An arginine stands in a loop of the SH3 domain of canine tight junction protein ZO-3, followed directly by an aspartate and a leucine. This loop and the neighbouring strands form the site examined here with a 117-residue nanobody.

Target sequence: GDSFYIRTHFELEASPPSGLGFTRGDVFHVLDTLCPGPGPSGARGTHWLAVRMGRDLREQERGIIPNQSRAEQLA

Starting nanobody: QLQLVESGGGLVQAGGSLRLSCTASGSTDGTGWFRQGPGKEREFVASIDLSDGVTYYVDSVKGRFTISRDNAKNTLYLQMNSLKSEDTAVYYCAALEFLGIRVEHHWGKGTRVTVSS

The two are predicted to dock like this:
């Protein structure tokens, strides 16, 4: 299905159990833009389901990352 | 638009060798090889990180396959030695292209490798 790849431009600590951490320049393959968020309400629209992509083209861990709107709030 | 063209596939007897090539029409930020055998899903084979030259291989090909790159020719190679019938597949070159915050993942059309017993 349709998906896209992004490269991060800031860093964020992991937020277990589902939140992926990253540093500037990490690549993610975004799988689902309508993923429920990590809070108790599960609110949508703040996070993406994604898998970390190595520069070696290997898929690594899967989890959630902030979408563009949430990332702007955290920056 | 970035294009990837593979070559070097063919029919070879088990125990033999082949060298695959992939020429890119422009700069890439990560490259590697994948393969798809009959009735199977496409699987990772080997890759090289162009920033530091570190290579990675799927376990089933370690010690038999070697990935390398000629930067002057913008060409990625896969040297395949000690070939086995299970290596029979269409081999695809893949690359990442950085476009600001977006990243494009590109595939070649593939080159067929058949290993006969």
């Amino acid at each position: 299905g349709d998906s896209f790849y992004i490269r991060t431009h800031f860093e964020l600590e992991a937020s277990p159990p589902s939140g992926l951490g990253f540093t500037r320049g990490d690549v993610f393959h975004v799988l689902d833009t309508l993923c429920p968020g990590p809070g108790p309400s599960g609110a949508r629209g703040t996070h993406w389901l994604a898998v970390r992509m190595g520069r070696d083209l290997r898929e690594q861990e899967r989890g959630i990352i902030p979408n563009q709107s949430r990332a702007e709030q955290l920056a | 638009q970035l294009q990837l063209v593979e070559s070097g596939g063919g029919l070879v007897q088990a125990g033999g060798s082949l060298r695959l090539s992939c020429t890119a029409s422009g700069s890439t930020d990560g490259t590697g090889w994948f393969r798809q055998g009959p009735g199977k899903e496409r699987e990772f084979v080997a890759s090289i990180d162009l920033s530091d030259g570190v290579t990675y291989y799927v376990d089933s090909v370690k010690g038999r396959f070697t990935i390398s790159r000629d930067n002057a020719k913008n060409t990625l190679y896969l040297q395949m030695n000690s070939l086995k019938s299970e290596d029979t597949a269409v081999y695809y070159c893949a690359a990442l292209e950085f476009l600001g915050i977006r990243v494009e993942h590109h595939w070649g059309k593939g080159t067929r490798v058949t290993v006969s017993s």

Residues are numbered sequentially along each chain, not by an antibody scheme. All structures, and the effect of each replacement on binding, are computed rather than measured. Each design is built on and compared with the template, meaning the best sequence up to that point.

V103Y+H105V alters the nanobody's third binding loop, CDR3, exchanging a valine for a large aromatic and a histidine for a small aliphatic residue. Neither original residue has known partners, because the starting nanobody cannot be placed reliably on the target. According to the structural model, the pair decreases binding. The placement remains uncertain, and the two effects cannot be separated.

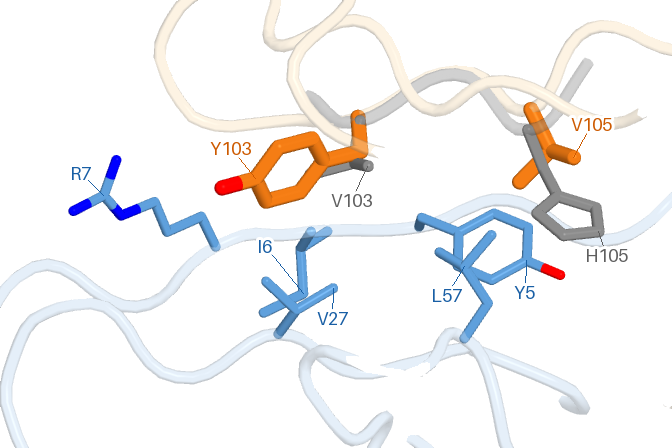
V103Y+H105V is shown with old side chains in gray, new ones in orange, and target Tyr5, Ile6, Arg7, Val27 and Leu57 in blue. Only one of the repeated predictions is pictured each time, with dashes for its possible hydrogen bonds; only those that persist from model to model count as bonds in the text.

V103I adds one carbon to the same valine and keeps its branched, nonpolar character. Predicted binding under this replacement is impaired. No dependable arrangement of the two proteins emerges, so contacts offer no explanation.

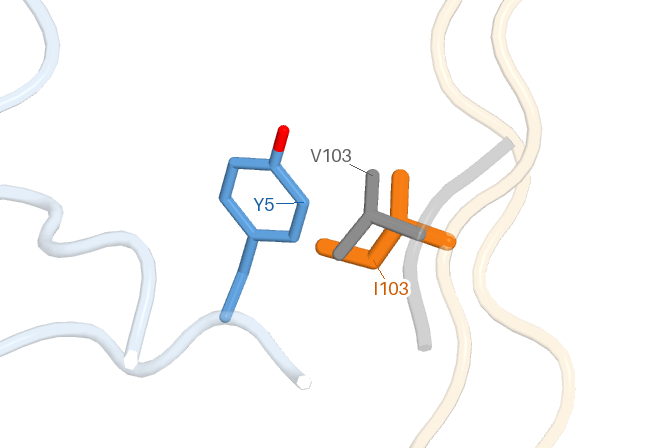
V103I is shown near target Tyr5, with the old binder laid onto the new pose.

F98R replaces a CDR3 phenylalanine, whose partners are likewise undefined, with a flexible, positively charged side chain. The mutation is predicted to compromise affinity. The complex is still unresolved, leaving open whether the lost ring or the added charge matters more.

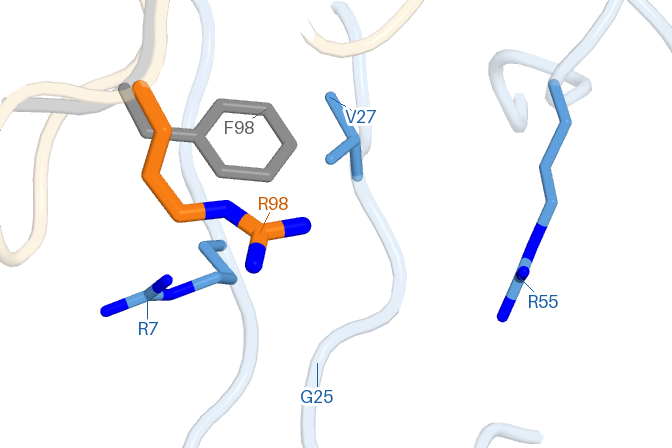
F98R is shown with target Arg7, Gly25, Val27 and Arg55.

S47Y puts a bulky phenol in place of a small serine at the edge of CDR2, again with no established contacts. In a word, the prediction is worse. This design also lacks a trustworthy position on the target, and the starting sequence remains the template.

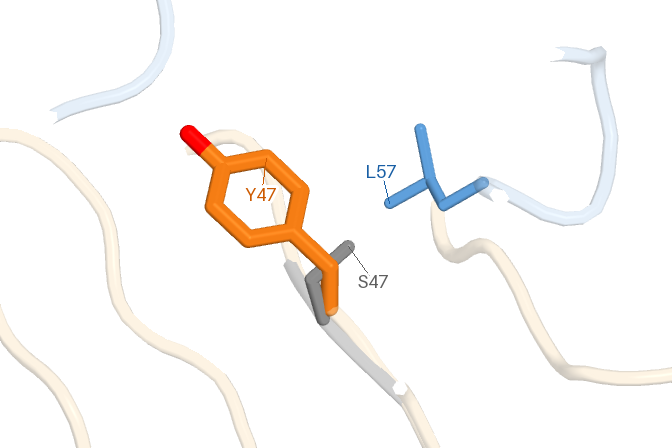
S47Y is shown near target Leu57, with the old binder laid onto the new pose.

V103F returns to binder Val103 with an aromatic ring that lacks tyrosine's hydroxyl. The model indicates decreased binding, with no reliable geometry to interpret. Isoleucine and phenylalanine each lose when introduced alone, which suggests that extra bulk here does not help the starting sequence.

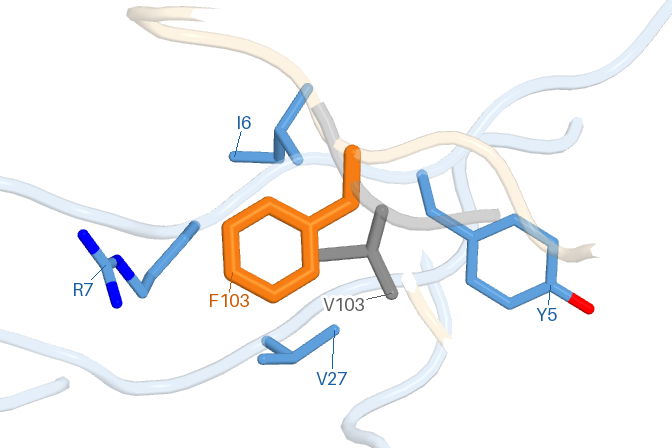
V103F is shown with target Tyr5, Ile6, Arg7 and Val27.

T31M exchanges a short polar residue in CDR1, so far without assignable partners, for a long, flexible, nonpolar one. Predicted binding is improved, and the design becomes the template. The nanobody now takes up a credible position, yet Met31 only grazes target Leu57. So little contact does not account for the gain; an indirect effect on the shape of the binding loops is possible.

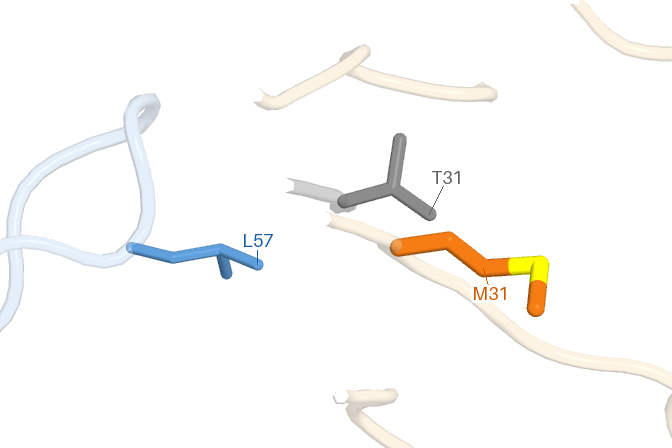
T31M is shown beside target Leu57.

H105L replaces a CDR3 histidine that rests against Tyr5 and Met53 on the target's strands. The mutation boosts predicted affinity and is carried forward with T31M. Leu105 keeps the Tyr5 contact and gives up Met53, so added contact is not the cause. A nonpolar side chain may simply be cheaper to bury against the tyrosine ring than a polar imidazole.

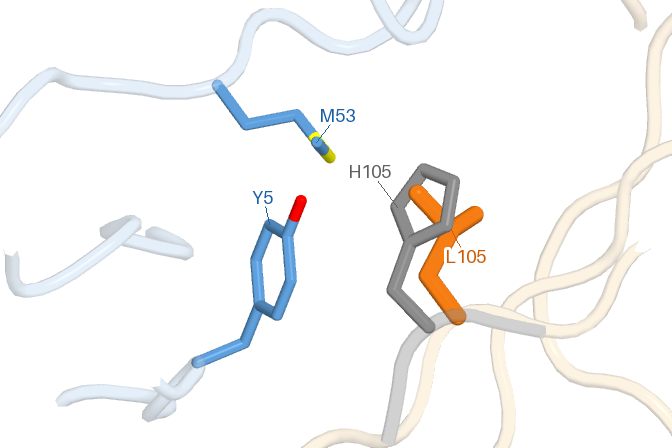
H105L is shown with target Tyr5 and Met53.

L96Y enlarges a CDR3 leucine that sits against the hydrophobic pair of target Met53 and Leu57. The computed result is much worse. The model no longer settles on a binding position, plausibly because a rigid ring with a polar tip does not fit where the leucine does.

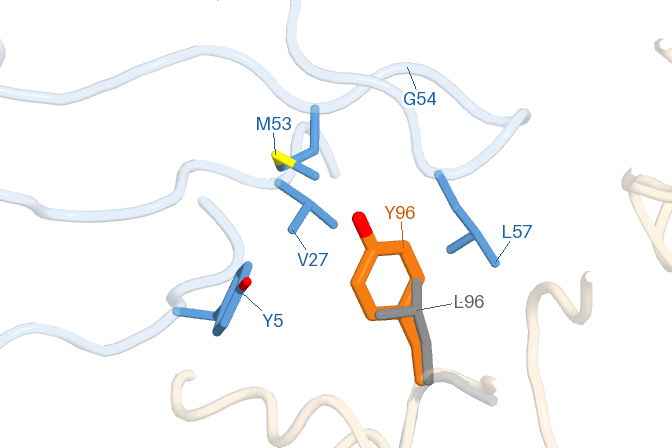
L96Y is shown with target Tyr5, Val27, Met53, Gly54 and Leu57.

L96F+I101V puts phenylalanine at the same position and shortens binder Ile101, whose backbone hydrogen-bonds to the backbone of target Arg7. According to the model, the combination decreases binding. The complex again becomes uncertain. A poor aromatic fit at position 96 would agree with L96Y, although I101V may also contribute.

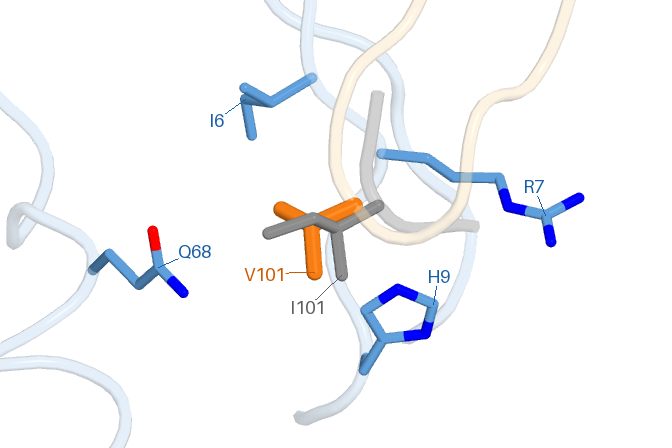
I101V is shown with target Ile6, Arg7, His9 and Gln68.

L96V shortens the leucine facing target Met53 and Leu57 while keeping it aliphatic. Predicted binding is severely impaired, and the nanobody loses its defined placement. With both larger and smaller residues disfavored, this patch appears to need leucine's reach and shape as well as its hydrophobicity. The template keeps Leu96.

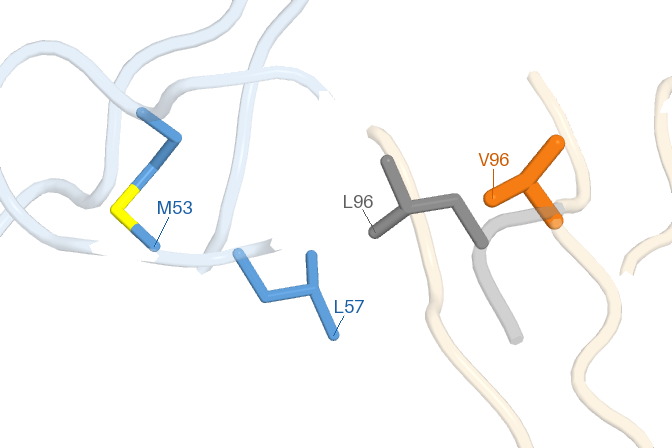
L96V is shown with target Met53 and Leu57.

S47R+D52E changes two residues facing the target loop. Binder Ser47 lies against Asp56 and Leu57 and hydrogen-bonds to the Asp56 backbone, while binder Asp52 forms a salt bridge with target Arg55. The pair is predicted to compromise affinity greatly, and no credible complex remains. Arginine may crowd the serine's close approach, as tyrosine may in S47Y, or the longer glutamate may misplace its charge. This design does not distinguish the two.

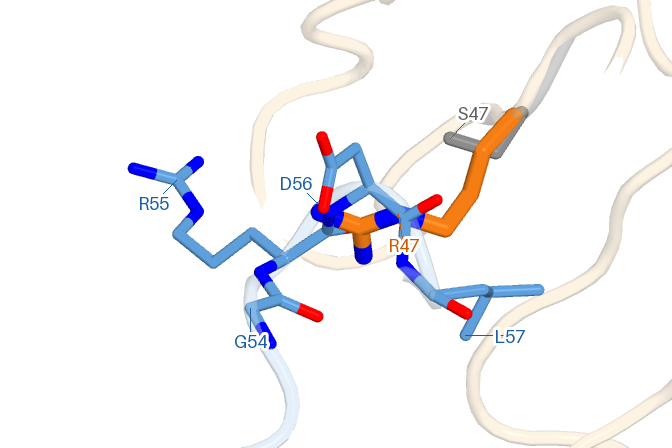
S47R is laid onto the earlier design's pose, with target Gly54, Arg55, Asp56 and Leu57.

G30R+Y56M gives a long side chain to a CDR1 glycine with no consistent target contact, and replaces a tyrosine flanking CDR2 that leans on target Arg55 and Asp56. In a word, the prediction is better, and both replacements enter the template. Arg30 hydrogen-bonds to the backbone of target Gly54 and lies along Arg55, while Met56 touches only Asp56.

Elsewhere, binder Val54, Leu96 and Ile101 gain contacts with target Arg55, Val27 and Ile6, respectively. Binder Ser47 parts from target Leu57, and binder Val103 from target Val27. The reach of Arg30 is a plausible source of the gain, but neither replacement is tested alone.

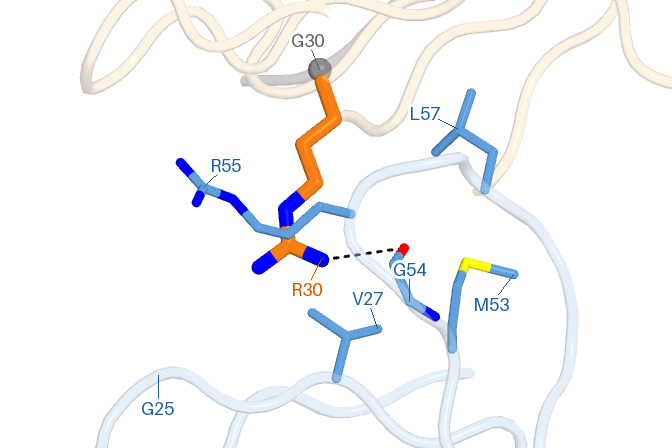
G30R is shown with target Gly25, Val27, Met53, Gly54, Arg55 and Leu57.

V54E introduces an acid where a CDR2 valine touches target Arg55. The model leaves binding essentially unaffected, and the template retains valine. Glu54 keeps the contact and adds a salt bridge to Arg55. That arginine already has an acidic partner in binder Asp52, so another may do little more than repay the cost of shedding water.

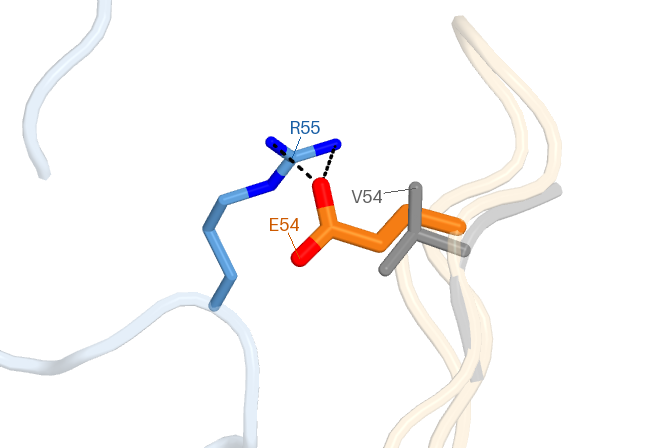
V54E is shown beside target Arg55.

D52F+G100R removes the aspartate that pairs with target Arg55 and places arginine at a CDR3 glycine that just brushes target Arg7. Predicted binding is severely impaired, and the nanobody can no longer be positioned with confidence. The lost salt bridge, a new positive charge near Arg7 and reduced backbone freedom at position 100 are all possible causes.

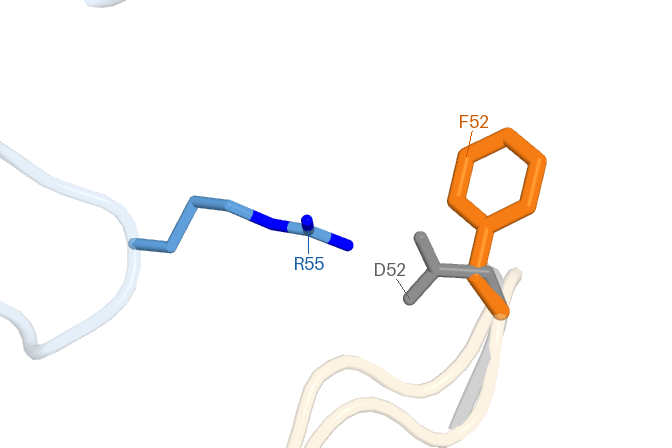
D52F is laid onto the earlier design's pose, with target Arg55.

F98Y+V103A adds a hydroxyl to the ring lying on target Arg7 and Val27, and trims a valine that touches target Tyr5, Ile6 and Arg7 and pairs with the Tyr5 backbone. The combination is predicted to spare affinity, and the template is unchanged. Tyr98 keeps both ring contacts. Ala103 retains the backbone hydrogen bond but touches only Tyr5, and binder Ile101 separates from target Ile6. Backbone pairing may matter more here than the valine's bulk, unless the two replacements offset each other.

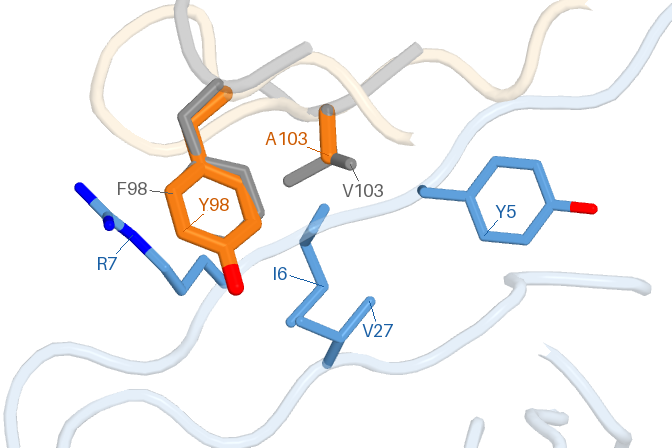
F98Y+V103A is shown with target Tyr5, Ile6, Arg7 and Val27.

M56Y+A94M restores tyrosine in place of the methionine touching target Asp56, and lengthens an alanine at the base of CDR3 that scarcely reaches target Leu57. The computed result is better, and both replacements are carried forward. Tyr56 again spans target Arg55 and Asp56, and Met94 settles against Leu57. Binder Ser47 also meets Leu57 and hydrogen-bonds to the Asp56 backbone.

In exchange, binder Val54 leaves target Arg55, binder Leu96 leaves target Val27, and the charge of binder Arg30 comes close to that of Arg55. Fuller packing around the target loop probably outweighs these costs, although the share of each replacement is unknown.

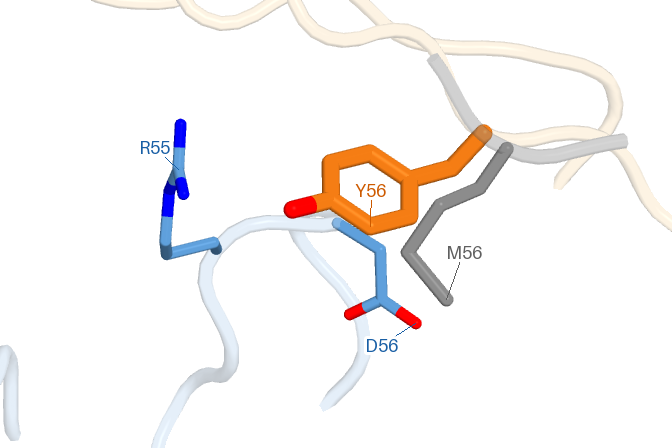
M56Y is shown with target Arg55 and Asp56.

I101A cuts back a CDR3 isoleucine that contacts target Ile6 and His9 and pairs with the Arg7 backbone. According to the model, binding is about the same, and the template keeps isoleucine. Ala101 loses the packing but preserves the Arg7 pairing, and its backbone hydrogen-bonds to His9. As at position 103, the main chain seems to supply much of the interaction.

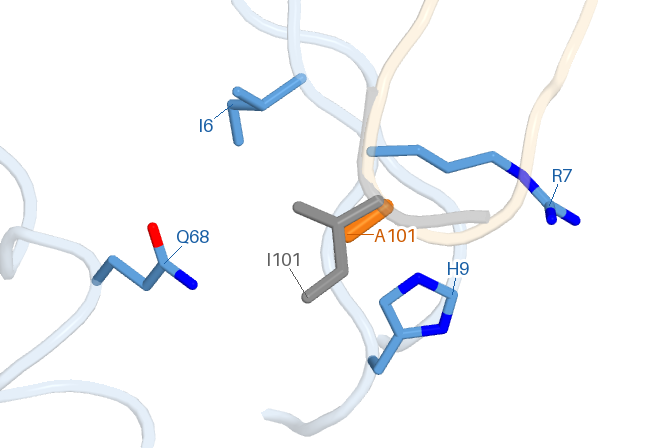
I101A is shown with target Ile6, Arg7, His9 and Gln68.

D49N neutralizes a CDR2 aspartate that lies against target Arg55 and forms a salt bridge with it. Predicted binding is impaired. Asn49 makes only glancing contact with Arg55, and binder Ser47 loses its hydrogen bond to target Asp56. Since asparagine and aspartate are nearly equal in size, the negative charge is probably what holds this part of the loop.

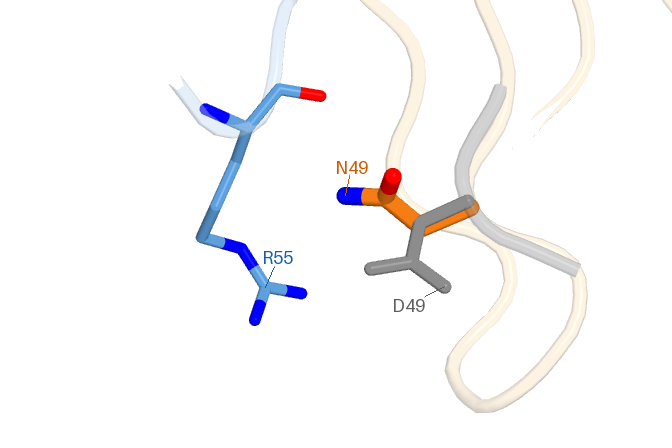
D49N is shown beside target Arg55.

F98L substitutes a smaller aliphatic side chain for the ring bridging target Arg7 and Val27. The mutation compromises predicted affinity and is not kept. Leu98 reaches only Arg7, and binder Ile101 loses target Ile6. Binder Arg30 regains its hydrogen bond to target Gly54 and moves its charge away from Arg55, evidently without compensating. Together with the loss under F98R and the tolerance of tyrosine in F98Y+V103A, this suggests a preference for an aromatic ring.

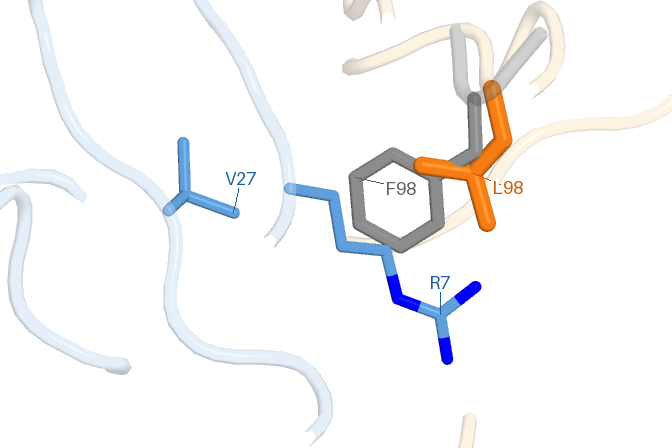
F98L is shown with target Arg7 and Val27.

The best design overall is G30R+T31M+A94M+H105L, with position 56 back at its original tyrosine. Its predicted binding is far better than that of the starting nanobody, and its interface is modelled with moderate confidence.

Final nanobody: QLQLVESGGGLVQAGGSLRLSCTASGSTDRMGWFRQGPGKEREFVASIDLSDGVTYYVDSVKGRFTISRDNAKNTLYLQMNSLKSEDTAVYYCMALEFLGIRVELHWGKGTRVTVSS

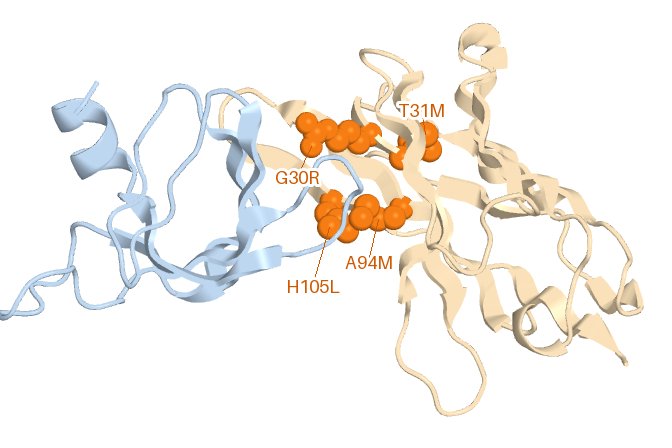
The whole final complex is shown with the target in pale blue, the binder in pale orange, and side chains that differ from the start as orange spheres.

The predictions favor a binder that engages both the target's Arg55 loop and its strand from Phe4 to Arg7. At the loop, they favor aspartates at binder positions 49 and 52 to pair with Arg55, with the clearest evidence for Asp49; a further acid at 54 adds no evident benefit. A small Ser47 reaches the backbone of target Asp56, while binder Tyr56 covers Arg55 and Asp56 and binder Phe44 meets Asp56 and Arg58. Target Met53 and Leu57 are best served by leucine at 96, with binder Met94 adding nonpolar contact to Leu57. Met94 and Arg30 are supported only as members of pairs, and Met31 helps for reasons its contacts do not reveal.

Along the strand, the predictions favor backbone pairing from binder positions 101 and 103 to target Arg7 and Tyr5, and alanine appears tolerable at either. They also favor an aromatic ring at 98 across target Arg7 and Val27, and leucine at 105 against Tyr5. They argue against resizing Leu96, neutralizing Asp49 or removing the ring at 98 and, on less certain structural evidence, against added bulk at 47 or 103.